# Recognizing a flavodoxin-like domain with a minibinder

A tryptophan stands out from one helix of the target, a flavodoxin-like domain-containing protein from Pseudomonadota. Around it run leucines, a valine and a phenylalanine, and nearby lies a more polar region of loops and strand ends. The binder is an 84-residue miniprotein. All structures here are computed, and each gain, loss or tie in binding is likewise calculated rather than measured.

Target: MASPKILVAYYSETGHTRAAAEGVAAALAADMMEIVADDFRWPGVLGFLQRGWRALRHQGAAIRPATRSPIDYDLLIIGSPVWVGHVSPPVRSYMESIRAWKGPIAFFVTFDGQGGRPTLADMAELAGRQPIARMSVSAKDRHDGDDHEKIANFVATIRASMDQPTA

Starting binder: MTEAEGMLMFALITIYLYLRKNEGRLSPELRRLYDEAKRLVRALAAGDESVLGEVADLAIEFADTIERAGDESVDEFRSFMDLN

Modelled complex:
């Protein structure tokens, strides 16, 4: 009867990544942890330009201490928005901070029109290993309602991987 | 090239590409900024780094113009940048 303990760690600027994280967590009965960055306090359009530059330069961000540790979980799911075709700086810093943990991982990203695939590749490189599942959710997916099906498929892949008998 | 110079170049190129994409529907204010962005891109491509202060001024004026146009315009620019 023991279900796997799953953590969804995510960063969200506009709410799109949070919405995907909520859907994934609800389907898997997972705990949620928002990655909080204090570095991005500049408002408005100039702030967007600064954020884009930092993401393009593969820079991290100052993030608040995590409130949950991956050592307590059987699976870590990491969600990031796509920024200029790259993983967001807060997620980069988070992934660097947990690099020593070697348990199973899964990734999802949210994006507008492009950059999903390169961002998932960035996350795999940061982790130093391939995820058991990956998902990308575009603005078109959200507009058309196709994001629900993508979440269901992502969850199904995770469940299939976690249900394999080992002993 | 310094970090600040790199950010200014990135800002200019980003603004230029946004305005070019929307060339058919620019307000008079944005059209003036587009003409200025084109001039600055050409100057920098020719090696004239003396215009970097003008790039900073352009970025500020562009930001003000987009923000005065309202939240939908701000969201359009953020989406153009793929800042999800």
């Amino acid at each position: 009867m023991a279900s796997p303990k799953i953590l969804v760690a995510y960063y969200s600027e506009t709410g799109h990544t949070r919405a995907a994280a909520e859907g994934v967590a609800a389907a898997l009965a997972a705990d949620m942890m928002e990655i909080v960055a204090d570095d991005f306090r500049w408002p408005g359009v100039l702030g967007f330009l600064q954020r884009g530059w930092r993401a393009l330069r593969h820079q991290g961000a100052a993030i608040r201490p995590a409130t949950r540790s991956p050592i307590d979980y059987d699976l870590l799911i990491i969600g990031s928005p796509v920024w200029v075709g790259h993983v967001s700086p807060p997620v980069r810093s988070y992934m660097e901070s947990i690099r020593a943990w070697k348990g199973p991982i899964a990734f999802f990203v949210t994006f507008d029109g492009q950059g999903g695939r390169p961002t998932l590749a960035d996350m795999a490189e940061l982790a130093g290993r391939q995820p058991i599942a990956r998902m990308s959710v575009s603005a078109k997916d959200r507009h058309d309602g196709d994001d629900h099906e993508k979440i269901a498929n992502f969850v199904a892949t995770i469940r299939a991987s976690m249900d394999q008998p080992t002993a | 090239m310094t970090e600040a110079e790199g950010m200014l170049m990135f800002a200019l190129i980003t603004i230029y590409l946004y305005l070019r994409k929307n060339e058919g529907r620019l307000s008079p204010e944005l059209r003036r900024l587009y003409d200025e962005a084109k001039r600055l891109v050409r100057a920098l491509a020719a090696g004239d780094e003396s215009v970097l202060g003008e790039v900073a001024d352009l970025a500020i004026e562009f930001a003000d113009t987009i923000e005065r146009a309202g939240d939908e315009s701000v969201d359009e620019f953020r989406s153009f940048m793929d800042l999800n």

The binder's first helix lies against target Leu49 and Trp53, its third covers Val45, and its fourth meets Phe48. Its C-terminal tail reaches toward target Trp83 and Asp112. Each step mutates the incumbent, the best design so far.

## Step 1: S79I

When introduced into the binder's fourth helix, S79I is predicted to improve binding. Serine forms a hydrogen bond with target Asp112, whereas isoleucine simply rests against it. Added contact surface or a better helix former may repay the lost bond. The mutation is carried forward.

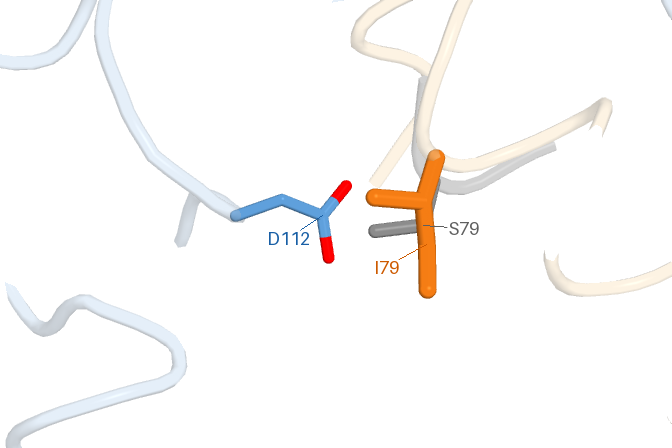
S79I beside target Asp112, with the old side chain gray, the new one orange and target residues blue. Dashes in these pictures mark polar contacts in a single prediction; only those that persist from model to model count as bonds in the text.

## Step 2: F62A and I79K

Consider F62A, in the third helix, together with I79K. Relative to the incumbent, predicted affinity is lowered. Ala62 loses the phenylalanine's contact with target Val45, and Lys79 only grazes Asp112 despite their opposite charges. The backbone of binder Asn84 also switches its hydrogen bond from target Thr14 to Trp83. Neither mutation can be blamed alone, and both are dropped.

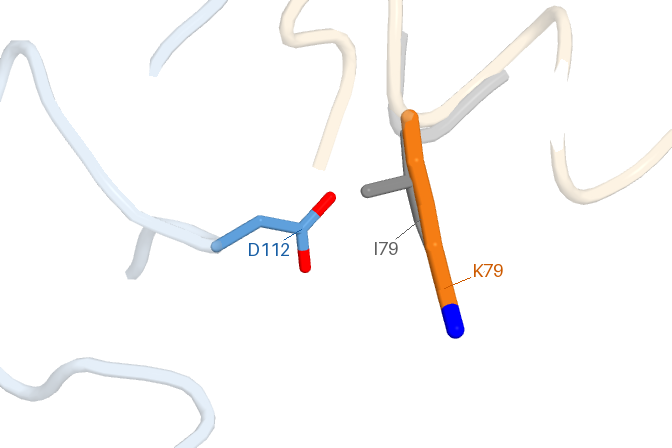
I79K near target Asp112.

## Step 3: R78M

Carrying R78M in the fourth helix, the modelled complex appears far less stable than the incumbent. Arg78 lies against target Thr14 and Phe48 and, in the incumbent, forms a salt bridge with Asp112. Methionine keeps the first two contacts but cannot pair with a carboxylate. Binder Ile79 also leaves Asp112, and Asn84 loses hydrogen bonds to target Val82 and Thr110, suggesting that arginine helps seat the tail. Arg78 stays.

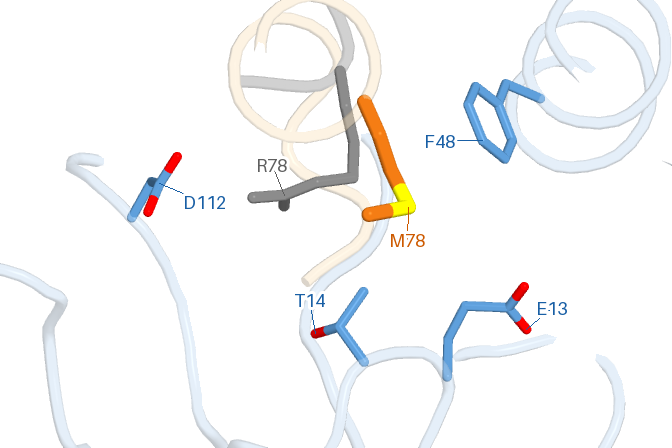
R78M with target Glu13, Thr14, Phe48 and Asp112.

## Step 4: M7F and E67D

Introduced together, M7F in the first helix and E67D in the third improve predicted binding. Phe7 keeps methionine's contacts with target Gln50 and Trp53 and adds Leu49, as suits a broad ring on a largely nonpolar surface. Asp67, like the longer glutamate, touches target Val45 and hydrogen-bonds to its backbone. The visible change is at position 7, but the credit cannot be divided. Both are carried forward.

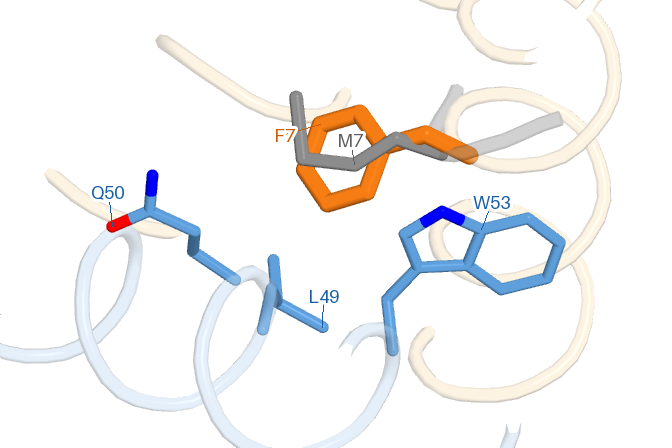
M7F with target Leu49, Gln50 and Trp53.

## Step 5: D67N and D82G

Consider D67N with the tail mutation D82G. Computed affinity is neither appreciably raised nor lowered. Asn67 preserves the contact and backbone hydrogen bond with target Val45, so that bond seems not to need a charge. Gly82 gives up contact with target Gln114 but keeps the main-chain hydrogen bond to Val84, which requires no side chain. The incumbent stands.

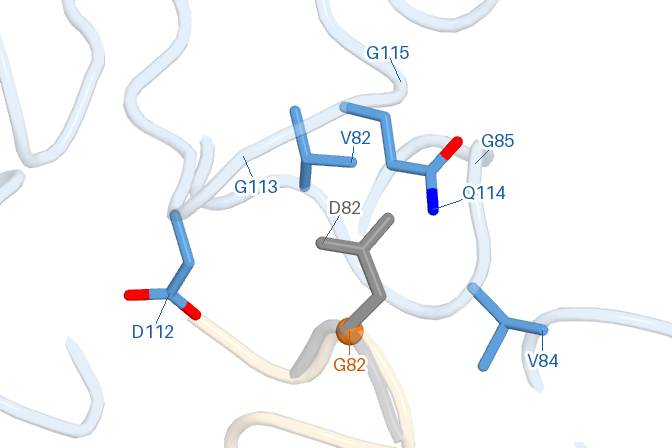
D82G among target residues including Val84, Asp112 and Gln114.

## Step 6: F62M

With F62M, the predicted complex appears about as stable as the incumbent. Methionine does not maintain the ring's contact with target Val45, and binder Ile79 slips from Asp112. Meanwhile binder Ile15 reaches target Leu49, and Val74 reaches Gly44. These small shifts may cancel out, and Phe62 is retained.

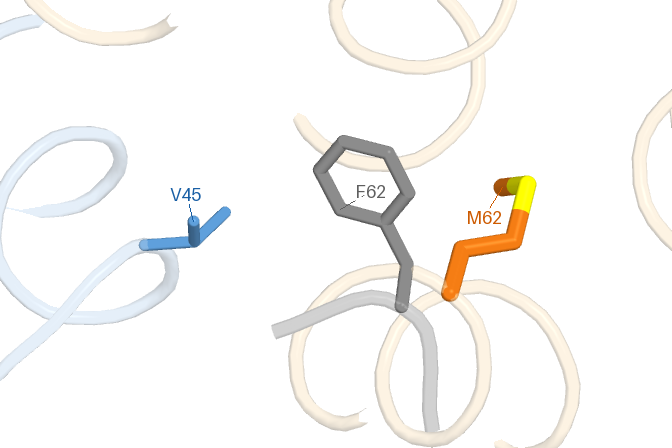
F62M near target Val45.

## Step 7: N84M

When placed at the binder's C-terminus, N84M severely impairs predicted binding. Asn84 hydrogen-bonds to target His16, Thr110 and Asp112 and lies against Phe111, while its backbone bonds to Val82 and Trp83. The methionine variant cannot be placed reliably on the target. A compact amide that both donates and accepts hydrogen bonds probably suits this polar niche in a way a longer, nonpolar chain cannot. Asn84 stays.

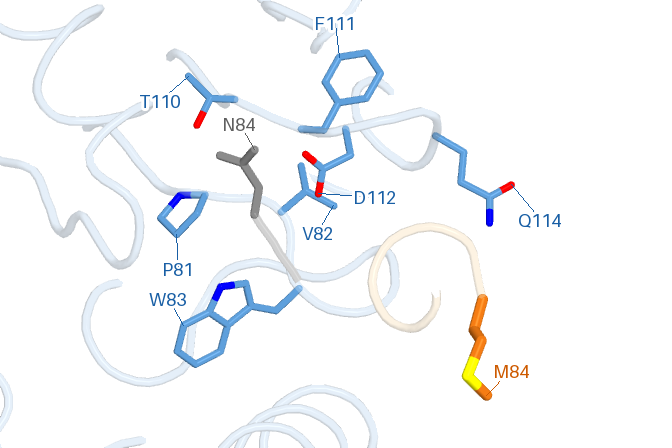
N84M, laid onto the earlier design's pose, with target residues including Val82, Trp83, Thr110, Phe111 and Asp112.

## Step 8: I66M and R78N

Consider I66M, in the third helix, with R78N. Predicted affinity falls far below the incumbent's. Ile66 ordinarily touches target Val45, and Arg78 spans Thr14, Phe48 and Asp112, but the variant's binding mode is too uncertain to assign new contacts. Losing the salt bridge is a plausible cause, given step 3, although I66M may contribute. Neither is kept.

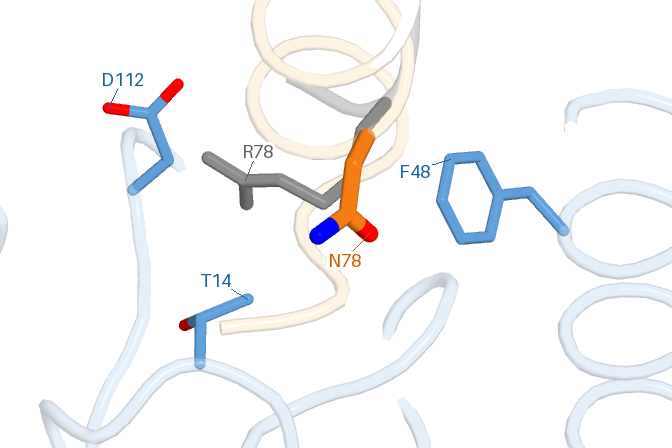
R78N with target Thr14, Phe48 and Asp112.

## Step 9: F62I

Bearing F62I, the modelled complex appears roughly as stable as the incumbent. As with methionine, position 62 leaves target Val45 and Ile79 leaves Asp112, while binder Ile15 and Val74 pick up Leu49 and Gly44. The ring's contact therefore looks dispensable, at least when another sizeable hydrophobic residue replaces it. The incumbent is unchanged.

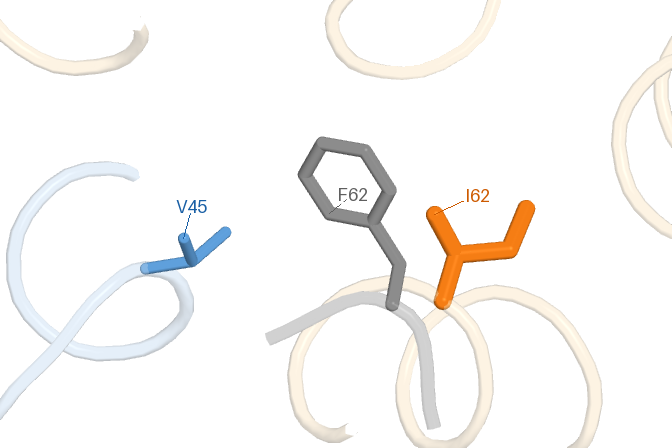
F62I near target Val45.

## Step 10: R78V

Introducing R78V greatly weakens predicted binding. The short, neutral valine still touches target Phe48 but loses Thr14 and the salt bridge to Asp112. Binder Asp67 gains contact with Gly44, but tail residues 82, 83 and 84 lose target Gln114, Arg51 and His16, respectively. Arginine's reach and charge again seem to support the tail, and it is retained.

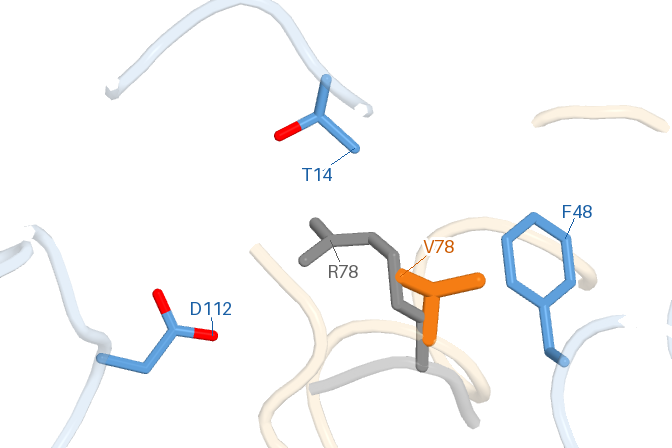
R78V with target Thr14, Phe48 and Asp112.

## Step 11: L83E

Consider L83E, in the tail. Computed affinity is sharply lowered. Leu83 nestles among target Phe48, Arg51 and Trp83, whereas the glutamate variant yields no dependable binding geometry. Stripping water from a carboxylate between aromatic residues is probably costly, even with an arginine nearby. The mutation is discarded.

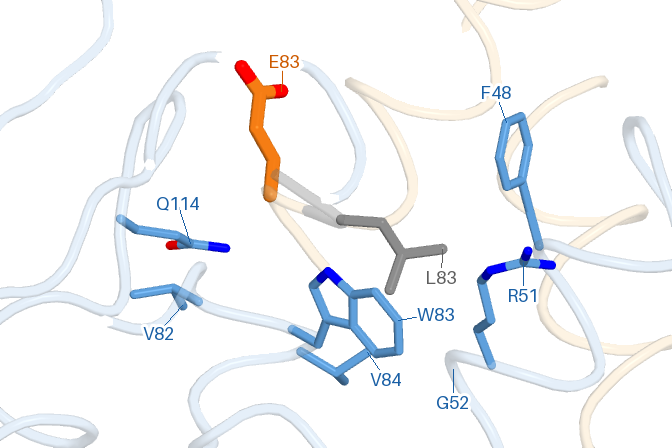
L83E, laid onto the earlier design's pose, with target residues including Phe48, Arg51 and Trp83.

## Step 12: V74Q

Carrying V74Q in the fourth helix, the predicted complex appears more stable than the incumbent. Glutamine touches target Phe48 just as valine does, and binder Asn84 loses its close fit against His16, so the contacts do not explain the gain. Glutamine's greater preference for helices is one possibility. This variant becomes the incumbent.

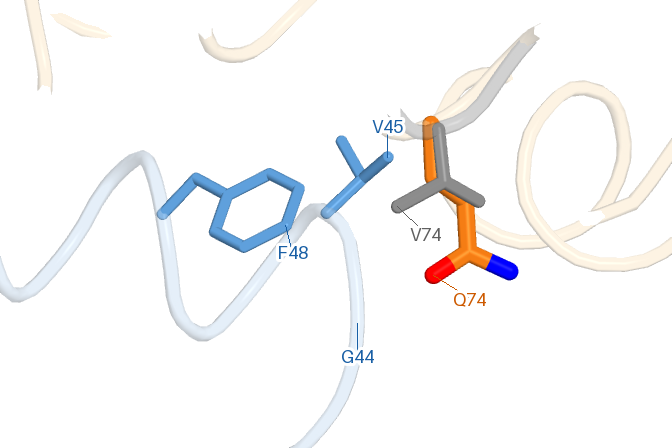
V74Q with target Gly44, Val45 and Phe48.

## Step 13: L83K

When introduced into the new incumbent, L83K strongly impairs predicted binding. Leucine's contacts with target Phe48, Arg51 and Trp83 give way to a complex that cannot be modelled with any certainty. Since both charges fare badly here, the pocket probably prefers a nonpolar occupant, and lysine may also be repelled by Arg51. Leu83 stays.

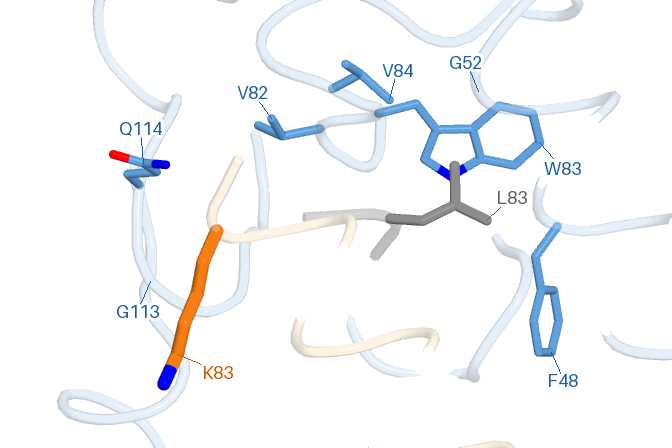
L83K, laid onto the earlier design's pose, with target residues including Phe48 and Trp83.

## Step 14: F77L

Consider F77L, in the fourth helix. Relative to the incumbent, expected affinity is greatly lowered. Phe77 bridges target Val45 and Leu49, while leucine touches Val45 and Phe48 instead. Binder Arg78 loses its salt bridge, and Asp82 gives up a hydrogen bond to Gln114 and sits near the like-charged Asp112. The smaller side chain may let the helix shift, disturbing polar contacts farther along. Phe77 is retained.

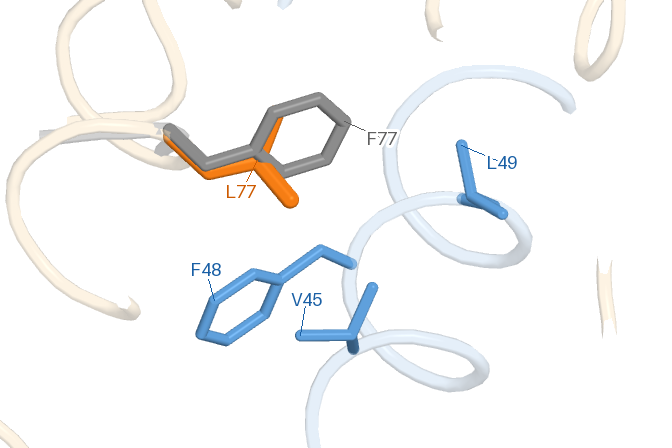
F77L with target Val45, Phe48 and Leu49.

## Step 15: F7N and L83Y

With F7N and L83Y, the modelled complex appears much less stable than the incumbent. Asn7 keeps target Trp53 but loses Trp42, Leu49 and Gln50. Tyr83 retains leucine's partners, adds Glu13 and Gly52, and hydrogen-bonds to Glu13 and Arg51. Binder Phe10 gains target Val84, but Asp82 loses its bond to Gln114 and nears Asp112, and Asn84 leaves Pro81. Lost nonpolar surface, a crowded tail or both could outweigh the new bonds. Both mutations are dropped.

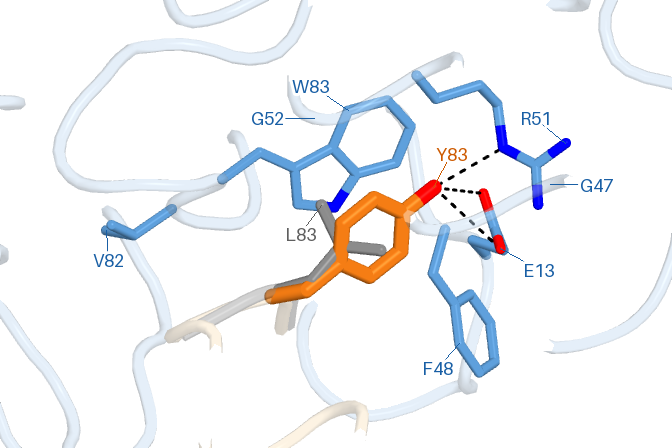
L83Y with target residues including Glu13, Phe48, Arg51 and Trp83.

## Step 16: G6R

Placed in the first helix, G6R has essentially no effect on predicted binding. Glycine hardly reaches target Trp53. Arginine lies against it, but also brings positive charge near target Arg57, and binder Glu3 loses its hydrogen bond to Gln59. Gains and costs plausibly balance, and the incumbent stands.

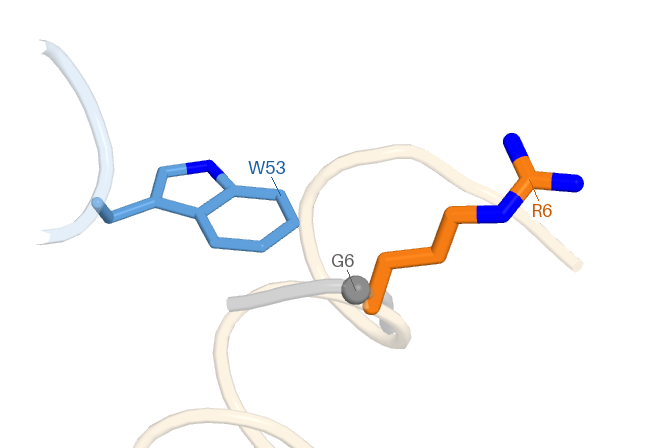
G6R beside target Trp53.

## Step 17: F77M

Consider F77M. Predicted affinity is lowered relative to the incumbent. Methionine keeps target Val45 but, like leucine, misses Leu49, suggesting that it takes the ring's breadth to span both. Phe77 stays.

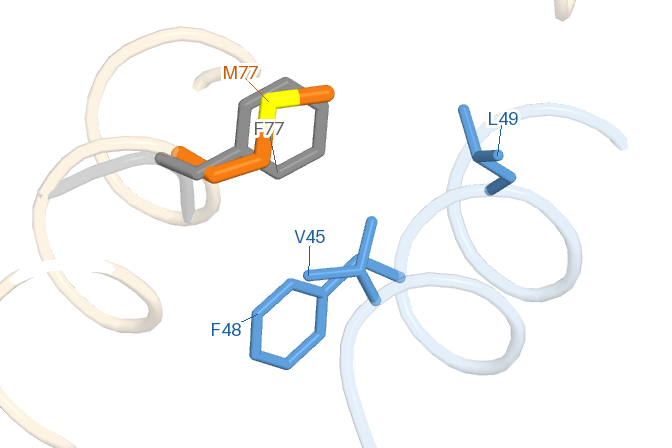
F77M with target Val45, Phe48 and Leu49.

## What the target asks of a binder

The best design is the one from step 12, carrying M7F, E67D, V74Q and S79I. Its interface is modelled with confidence, and it is predicted to bind far better than the starting design.

Final binder: MTEAEGFLMFALITIYLYLRKNEGRLSPELRRLYDEAKRLVRALAAGDESVLGEVADLAIEFADTIDRAGDESQDEFRIFMDLN

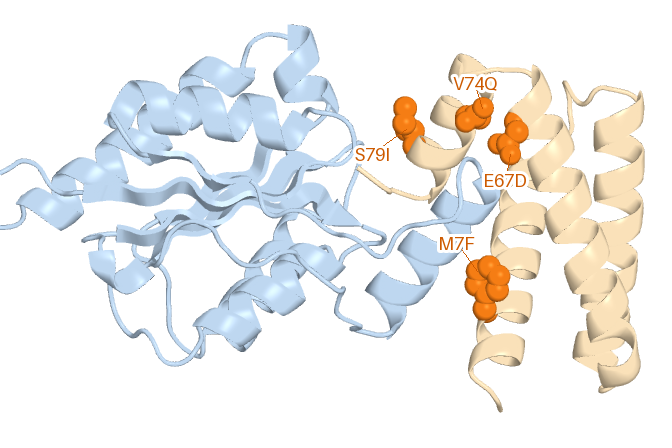
The final complex, with the target pale blue, the binder pale orange and side chains that differ from the start as orange spheres.

The predictions favor broad hydrophobic side chains along the target's helix. Binder Phe77 spans target Val45 and Leu49, and Phe7 covers Leu49 and Trp53, although position 7 was only changed alongside other mutations. Toward the tail, they favor Arg78 paired with target Asp112, a nonpolar Leu83 among Phe48, Arg51 and Trp83, and Asn84 hydrogen-bonded to His16, Thr110 and Asp112.

Glutamine is preferred to valine at binder position 74, and isoleucine to serine at 79. Position 62 accepts other large hydrophobic residues, position 6 tolerates arginine, and positions 67 and 82 tolerate losing their charges together. The predictions argue against a neutral replacement at 78, either charge at 83, a long nonpolar chain at 84, and trading the ring at 77 for an aliphatic side chain.